The surface that this nanobody covered was a stretch of strand and the helices next to it, with hydrophobic side chains in the middle and several positive charges along one edge. It belonged to the addiction module toxin RelE from Sphingobacteriaceae. All the structures and binding outcomes that follow came out of a model, and none was measured.

The target sequence was: MGFEVFFSSTFKRELKRIAKKHRQILKDINQLIDDLAEDPALGTDLGQNVYKIRLAISGTSKGKSGGARVITYIRFTNESVVLAEIYLKNEHDTVDVDTVINRLKNEGLL

The starting nanobody, numbered sequentially along its chain, was: QVQLVESGGGLVQAGGSLRLSCAASGYIFNIQDMGWYRQAPGKERELVAGINLFDDSIYYADSVKGRFTISRDNAKNTVYLQMNSLKPEDTAVYYCAAKSFGRKQPNYWGQGTQVTVSS

In silico complex, binder last:
């Protein structure tokens, strides 16, 4: 049921890096995938079908504003969501939507 | 789709060793875990060993701890099972399995490789 979820290669690499320090992030990603299947438009709309989702890391005392960020792209015609990037809040504040779109195009995900 | 191909099975005497390999190919970006299950005649398939591909955590069934070692080659998308001190009760078909994010059970399986341990 719901939207199918894909990983970009960037997302896989970044998630693997974060998981080495915060292994509980993997549980949070599994929950996010369940949530996205029901409602793909979670988080803040950045335009061009790109969204930013604030994600708390399970097992820490930090809330959603202090945890990780997940960048998604919604492919409405295919009823699917691409998890495009993930980063820790303290790594950077902003996302360049055009850069995200270009990366996904280069991977054949757009 | 993901394809899993096992190799390394065979006939071995008790106390011997075998090494199983499982190569994964296809769309593997969202595979969270890979590992090994086994099924003896008349029994249900049971977990033997697994590894999480994102944090490298490893888990074993109690019946194989200390005798079996799971490992992987990051560059080749291949998981290995080193089986030492084999016993007749280890006789089974061994299946490579993979579980994607979002799934509670493995959703990809290999065809299986027979391991037979004689007395």
């Amino acid at each position: 049921m719901g939207f199918e979820v894909f990983f970009s290669s960037t997302f896989k690499r970044e998630l693997k890096r974060i998981a080495k320090k915060h292994r509980q992030i993997l549980k949070d990603i599994n929950q996010l995938i369940d949530d996205l299947a029901e409602d793909p438009a979670l988080g803040t709309d950045l335009g061009q079908n790109v969204y930013k989702i604030r994600l708390a890391i399970s097992g820490t005392s930090k809330g959603k504003s202090g945890g990780a960020r997940v960048i998604t792209y919604i492919r409405f015609t295919n009823e699917s969501v691409v998890l495009a990037e993930i980063y820790l809040k303290n790594e950077h504040d902003t996302v360049d939507v055009d850069t995200v779109i270009n990366r996904l195009k280069n991977e054949g995900l757009l | 789709q993901v394809q899993l191909v096992e190799s390394g099975g065979g006939l071995v005497q008790a106390g011997g060793s075998l090494r199983l390999s499982c190569a994964a190919s296809g769309y593997i970006f969202n595979i969270q875990d890979m590992g090994w299950y086994r099924q003896a005649p008349g029994k249900e398939r049971e977990l033997v060993a697994g590894i999480n591909l994102f944090d490298d955590s490893i888990y074993y069934a109690d019946s194989v701890k200390g005798r079996f070692t799971i490992s992987r080659d990051n560059a080749k998308n291949t998981v290995y099972l080193q089986m030492n001190s084999l016993k007749p009760e280890d006789t089974a078909v061994y299946y490579c399995a993979a579980k994607s994010f979002g799934r509670k059970q493995p959703n990809y399986w290999g065809q299986g490789t027979q391991v037979t341990v004689s007395s």

At the outset, the binder's CDR1 lay along the target's strand at Phe6 and Phe7. CDR2 met the helical residues from Lys12 to Leu26, and CDR3 reached in between Phe7 and Ile33. Both chains had an Asn30, so I will say whose I mean. A script chose the mutations, making each on the best design so far.

We begin with F29W, in CDR1, where the binder's Phe29 rested against the target's Ser8, Ser9 and Lys12. The variant was predicted to bind far more weakly. Tryptophan only grazed Lys12, and the binder's Asp55 stopped packing against the target's Arg23. The double ring was probably too large to settle into this spot.

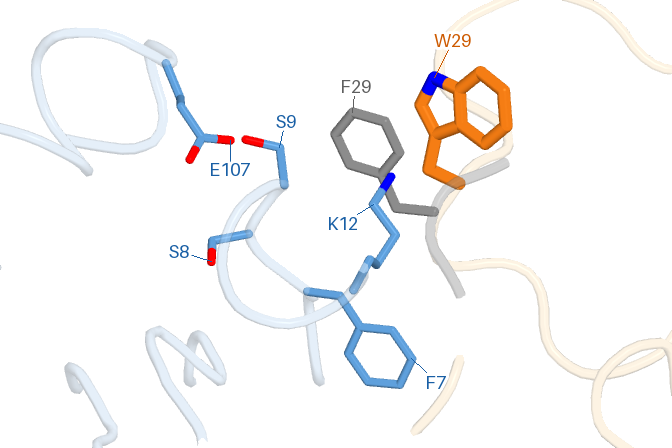
F29W near the target's Phe7, Ser8, Ser9 and Lys12, with the old side chain gray, the new one orange and target residues blue. Throughout, dashed lines are the polar contacts of just the one model drawn; some don't hold up in repeat predictions, and the text doesn't count them.

The next step was D55W, in CDR2. The binder's Asp55 lay against the target's Ala19, Arg23 and Leu26, forming a salt bridge with the arginine. This design scored far below the start. Tryptophan kept only Leu26, and the binder shifted, gaining hydrogen bonds to the target's Glu4 while losing contacts with Ser9 and Phe7. I would infer that the bulky ring forced the move.

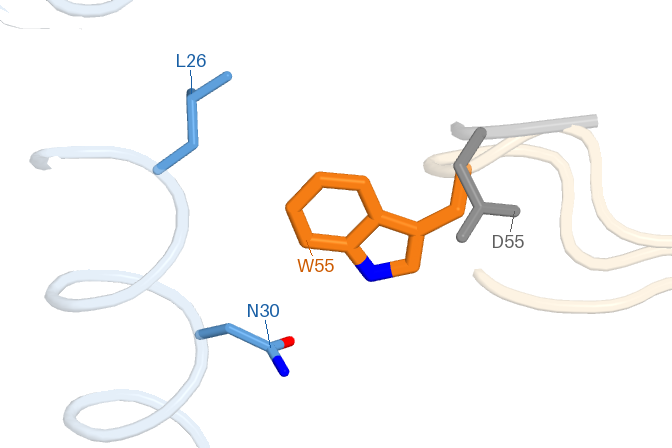
D55W with the target's Leu26 and Asn30, the old binder laid onto the new pose.

Then came Q32E, at a CDR1 glutamine that hydrogen-bonded to the target's Asn30. The mutation was predicted to strengthen binding, and this became the best design so far. Glutamate made a hydrogen bond to the same partner, so the contacts alone did not explain the gain. A carboxylate may have been the better acceptor, or its charge may have suited this lysine- and arginine-rich surface.

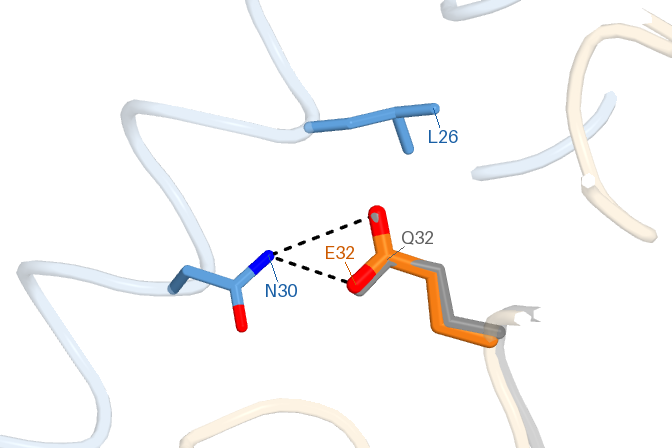
Q32E beside the target's Leu26 and Asn30.

With Glu32 carried forward, D55E lengthened the binder's acidic side chain that touched the target's Ala19, Arg23 and Leu26. By the score it was far inferior, and the model could not place the binder with confidence. Since the charge was unchanged, the extra methylene was the likely problem. Glutamate and tryptophan both reach farther than aspartate, which suggested that room was limited.

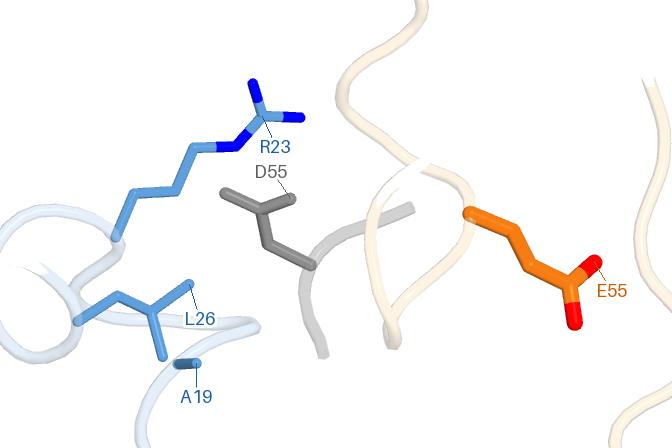
D55E laid onto the earlier design's pose, with the target's Ala19, Arg23 and Leu26.

D55T put a short, neutral side chain in place of that same aspartate, the partner of the target's Arg23. It scored about level with the best design so far and was not kept. Threonine still lay against Arg23 and Leu26, and the binder's Ser57 picked up a hydrogen bond to the arginine. Compactness seemed to matter more than the salt bridge, though that new bond may have compensated.

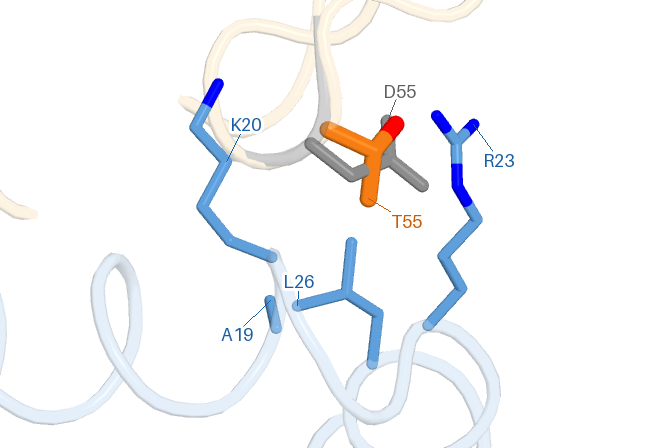
D55T among the target's Ala19, Lys20, Arg23 and Leu26.

In CDR1, N30T replaced the binder's Asn30, which sat against the target's Phe7. Binding was predicted to be much weaker, and no reliable pose emerged. Threonine is similar in size, but it branches close to the backbone and lacks the amide. Either difference could have unsettled the loop.

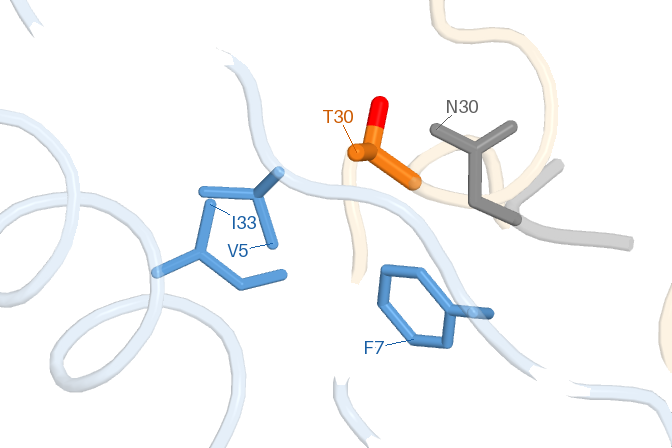
N30T with the target's Val5, Phe7 and Ile33.

N30E exchanged the same binder asparagine, next to the target's Phe7, for a longer, charged residue. It scored far below the best design so far, again without a trustworthy placement. A carboxylate would be costly to bury beside an aromatic ring, but with threonine also faring badly, the loss of asparagine itself may have been the cause.

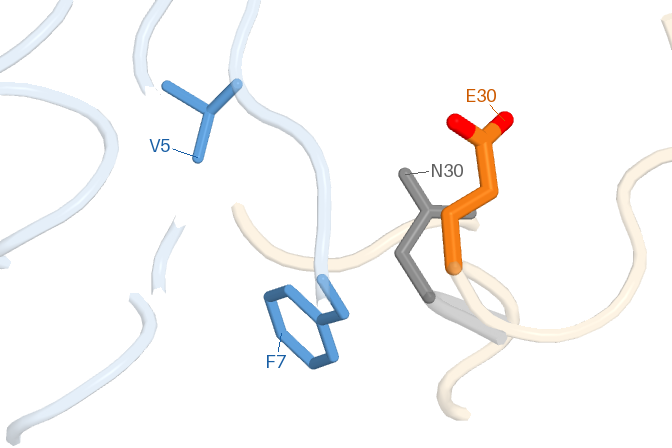
N30E laid onto the earlier design's pose, with the target's Val5 and Phe7.

Over in CDR3, R103Q removed the charge from a binder arginine that only brushed the target's Asn30. Predicted binding was essentially unchanged, and the arginine stayed. Glutamine made the same glancing contact, so this side chain apparently contributed little.

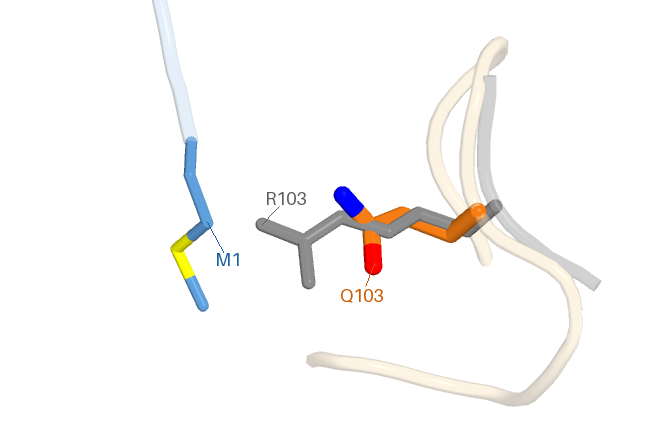
R103Q with the target's Met1.

Its neighbor was the site of G102H. The binder's Gly102 used its backbone to hydrogen-bond to the target's Asn30. The histidine variant was predicted to bind more weakly, although it kept that bond and added packing against the target's Ile33. So an extra contact did not guarantee a gain. Perhaps the loop needed a backbone shape that glycine adopts more easily.

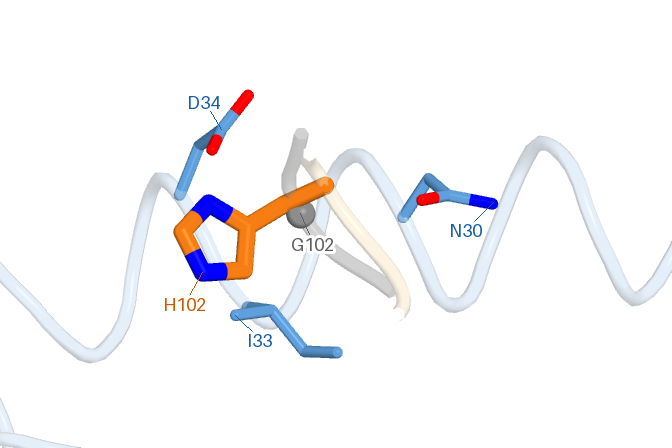
G102H beside the target's Asn30, Ile33 and Asp34.

F101I, also in CDR3, changed the binder phenylalanine that nestled among the target's Phe7, Leu15, Leu26, Ile29 and Ile33. This was predicted to weaken binding greatly, and the pose became uncertain. Isoleucine is hydrophobic too, but it is shorter and branched, and it probably could not fill the space that the flat ring had occupied.

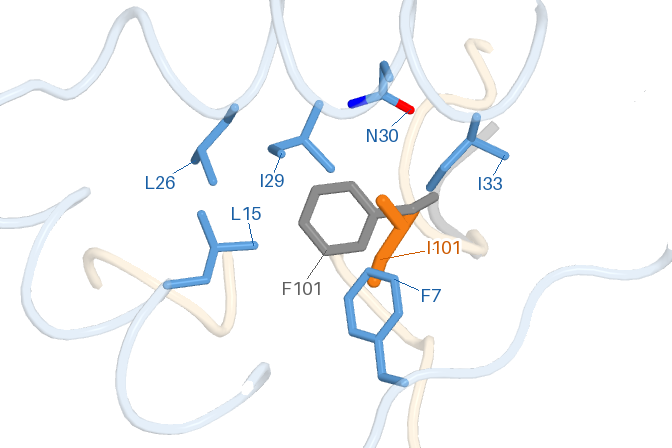
F101I laid onto the earlier design's pose, with the target's Phe7, Leu15, Leu26, Ile29 and Ile33.

Y27W took us back to CDR1, where the binder's Tyr27 leaned on the target's Phe6 and hydrogen-bonded to the backbone of Phe7. The two designs scored about the same, so tyrosine remained. Tryptophan preserved the hydrogen bond and packed against the target's Leu109 instead. The binder's Asn30 took up contact with Phe6 and bonded to the backbone of Val5 and Phe7. The gains and losses appeared to cancel.

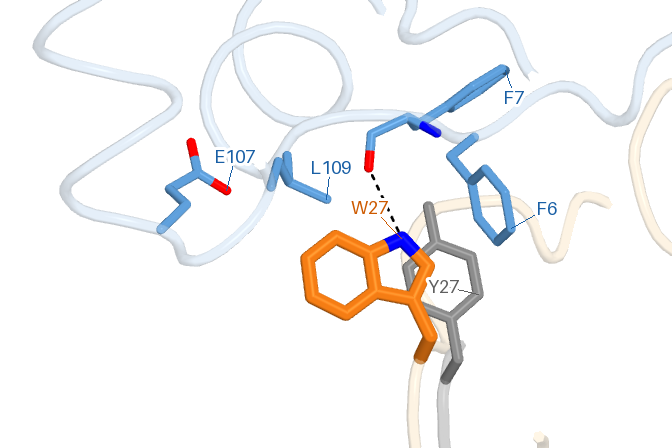
Y27W with the target's Phe6, Phe7, Glu107 and Leu109.

With N30M, the binder's asparagine against the target's Phe7 gave way to a flexible hydrophobic residue. The result was far inferior by the score. The binder docked differently, with methionine on the target's Leu26, Ile29 and Asn30, a patch that had held Phe101. Branched, charged and hydrophobic replacements had all scored poorly, suggesting that the original pose relied on asparagine's particular size and polarity.

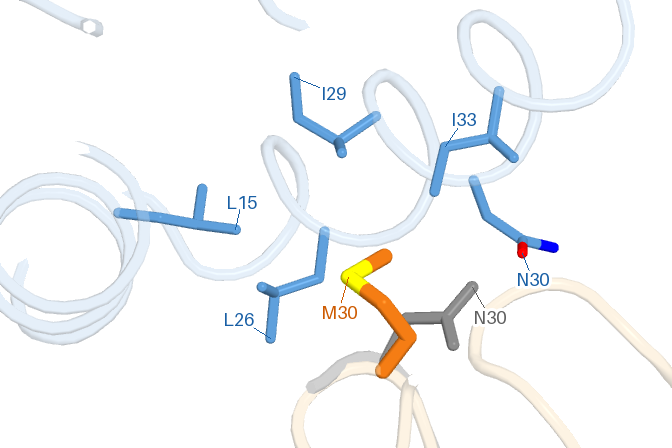
N30M with the target's Leu15, Leu26, Ile29, Asn30 and Ile33, the old binder laid onto the new pose.

Y27M replaced the binder tyrosine that touched the target's Phe6 and bonded to the Phe7 backbone. This variant was predicted to bind far more weakly. Methionine still reached Phe6, but the hydrogen bond was gone, and the binder's Phe29 came away from the target's Phe7 and Ser8. Such a flexible side chain may have given the loop too little support.

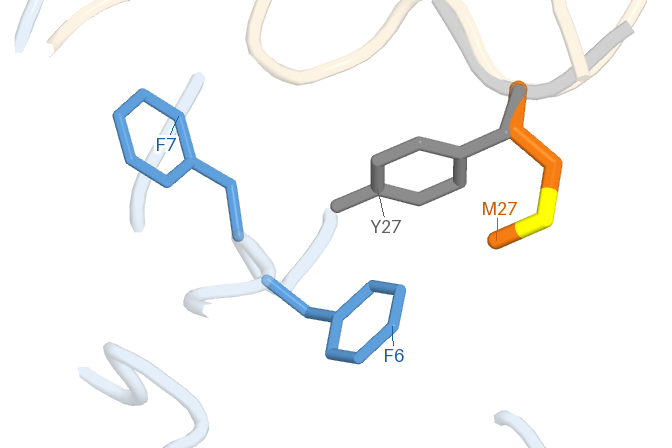
Y27M beside the target's Phe6 and Phe7.

The following step was F29L. In the best design so far, the binder's Phe29 contacted the target's Phe7, Ser8, Ser9 and Lys12. The leucine variant was predicted to bind more tightly, and it took over as the best design so far. Leucine gave up Ser9 and held on to the rest. Taken with the tryptophan result, this pointed to a snug site where a smaller hydrophobic residue fitted more comfortably.

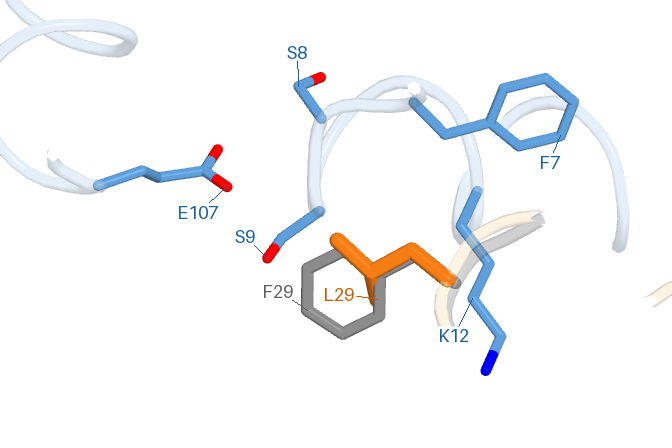
F29L near the target's Phe7, Ser8, Ser9 and Lys12.

Now carrying both Glu32 and Leu29, the binder received N52Y, at a CDR2 asparagine that just skimmed the target's Leu26. It scored below the best design so far. Tyrosine found no lasting contact with the target, although the binder's Phe54 now touched the target's Phe7. The ring may have disturbed its own loop, but the contacts offered no clear explanation.

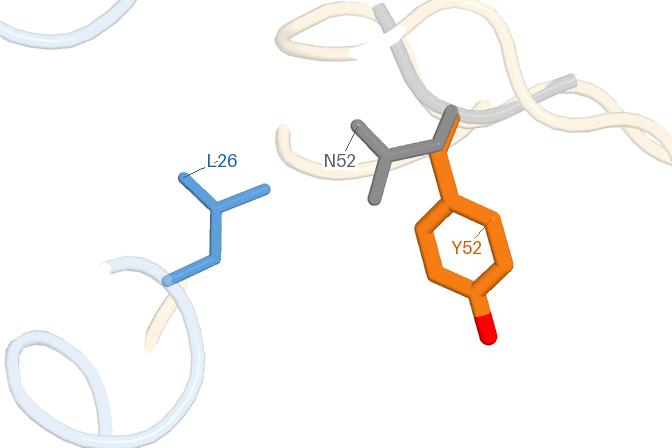
N52Y with the target's Leu26.

R103P returned to the CDR3 arginine and its faint contact with the target's Asn30. By the score it was on a par with the best design so far, and it was not adopted. Proline made no persistent contact at all. As with glutamine, the position seemed to lie outside the working part of the interface.

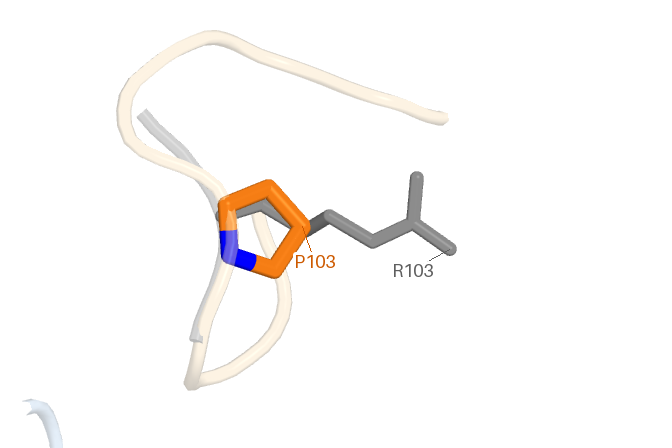
R103P, with no target residue near enough to be drawn.

S57D placed an acid in CDR2, where the binder's Ser57 only grazed the target's Arg23. Predicted binding hardly moved, and serine was retained. Aspartate did pack against the arginine and form a salt bridge. That arginine already had the binder's Asp55 as a partner, however, and an exposed ion pair often barely repays the cost of shedding water.

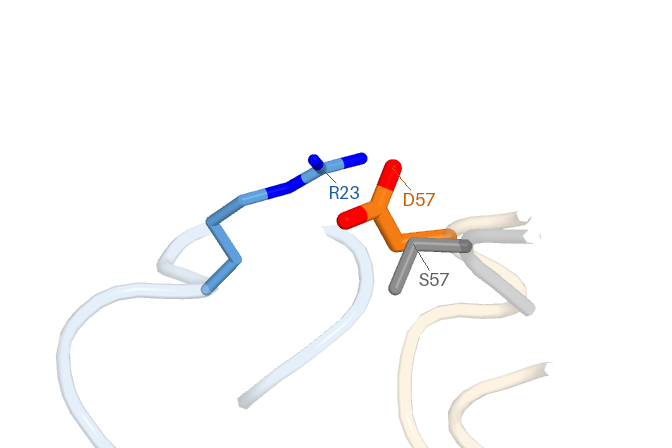
S57D beside the target's Arg23.

Y27I put a branched hydrophobic residue where the binder's tyrosine met the target's Phe6 and the Phe7 backbone. It scored roughly even with the best design so far and did not replace it. Isoleucine kept Phe6 without the hydrogen bond, while the binder's Gln1 bonded to the target's Glu4 and its Phe54 reached Phe7. So the missing bond alone probably did not explain methionine's result. Isoleucine's stiffer shape may have helped, though it was also tested with Leu29 present.

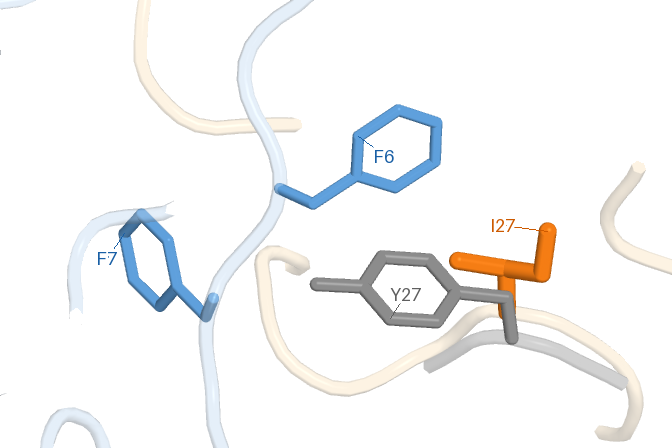
Y27I beside the target's Phe6 and Phe7.

The best design overall therefore carried Q32E and F29L. It was predicted to bind far more tightly than the start, with a confidently modelled interface.

Its sequence was: QVQLVESGGGLVQAGGSLRLSCAASGYILNIEDMGWYRQAPGKERELVAGINLFDDSIYYADSVKGRFTISRDNAKNTVYLQMNSLKPEDTAVYYCAAKSFGRKQPNYWGQGTQVTVSS

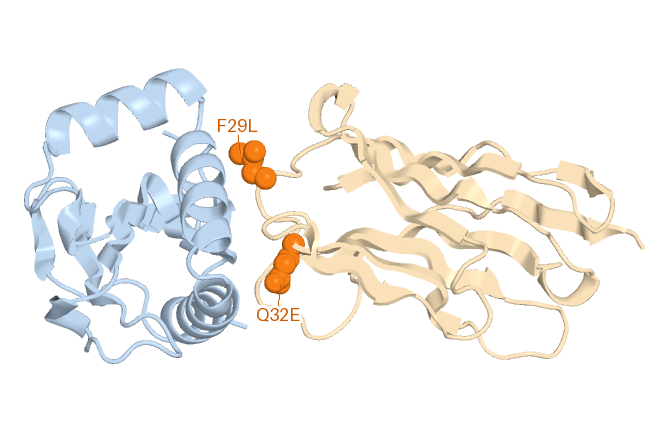
The whole final complex, with the target pale blue, the binder pale orange and the side chains that differ from the start as orange spheres.

So what did this target want from a binder? The predictions favored an aromatic ring at binder position 101, in the hydrophobic patch between the target's Phe7 and Ile33, with glycine next to it at 102. The binder's Phe54 covered the target's Lys12, Leu15, Lys16 and Leu26, but it was never varied. Along the strand, the model preferred a modest hydrophobic residue such as leucine at binder position 29, asparagine at 30, and tyrosine, tryptophan or isoleucine at 27. It favored glutamate at 32, facing the target's Asn30, and a short side chain at 55, beside the target's Arg23.

Binder positions 57 and 103 made little difference in the variants tried. The things to avoid, by these predictions, were extra bulk at 29, 52, 55 and 102, methionine at 27, and giving up the binder's Asn30 or Phe101.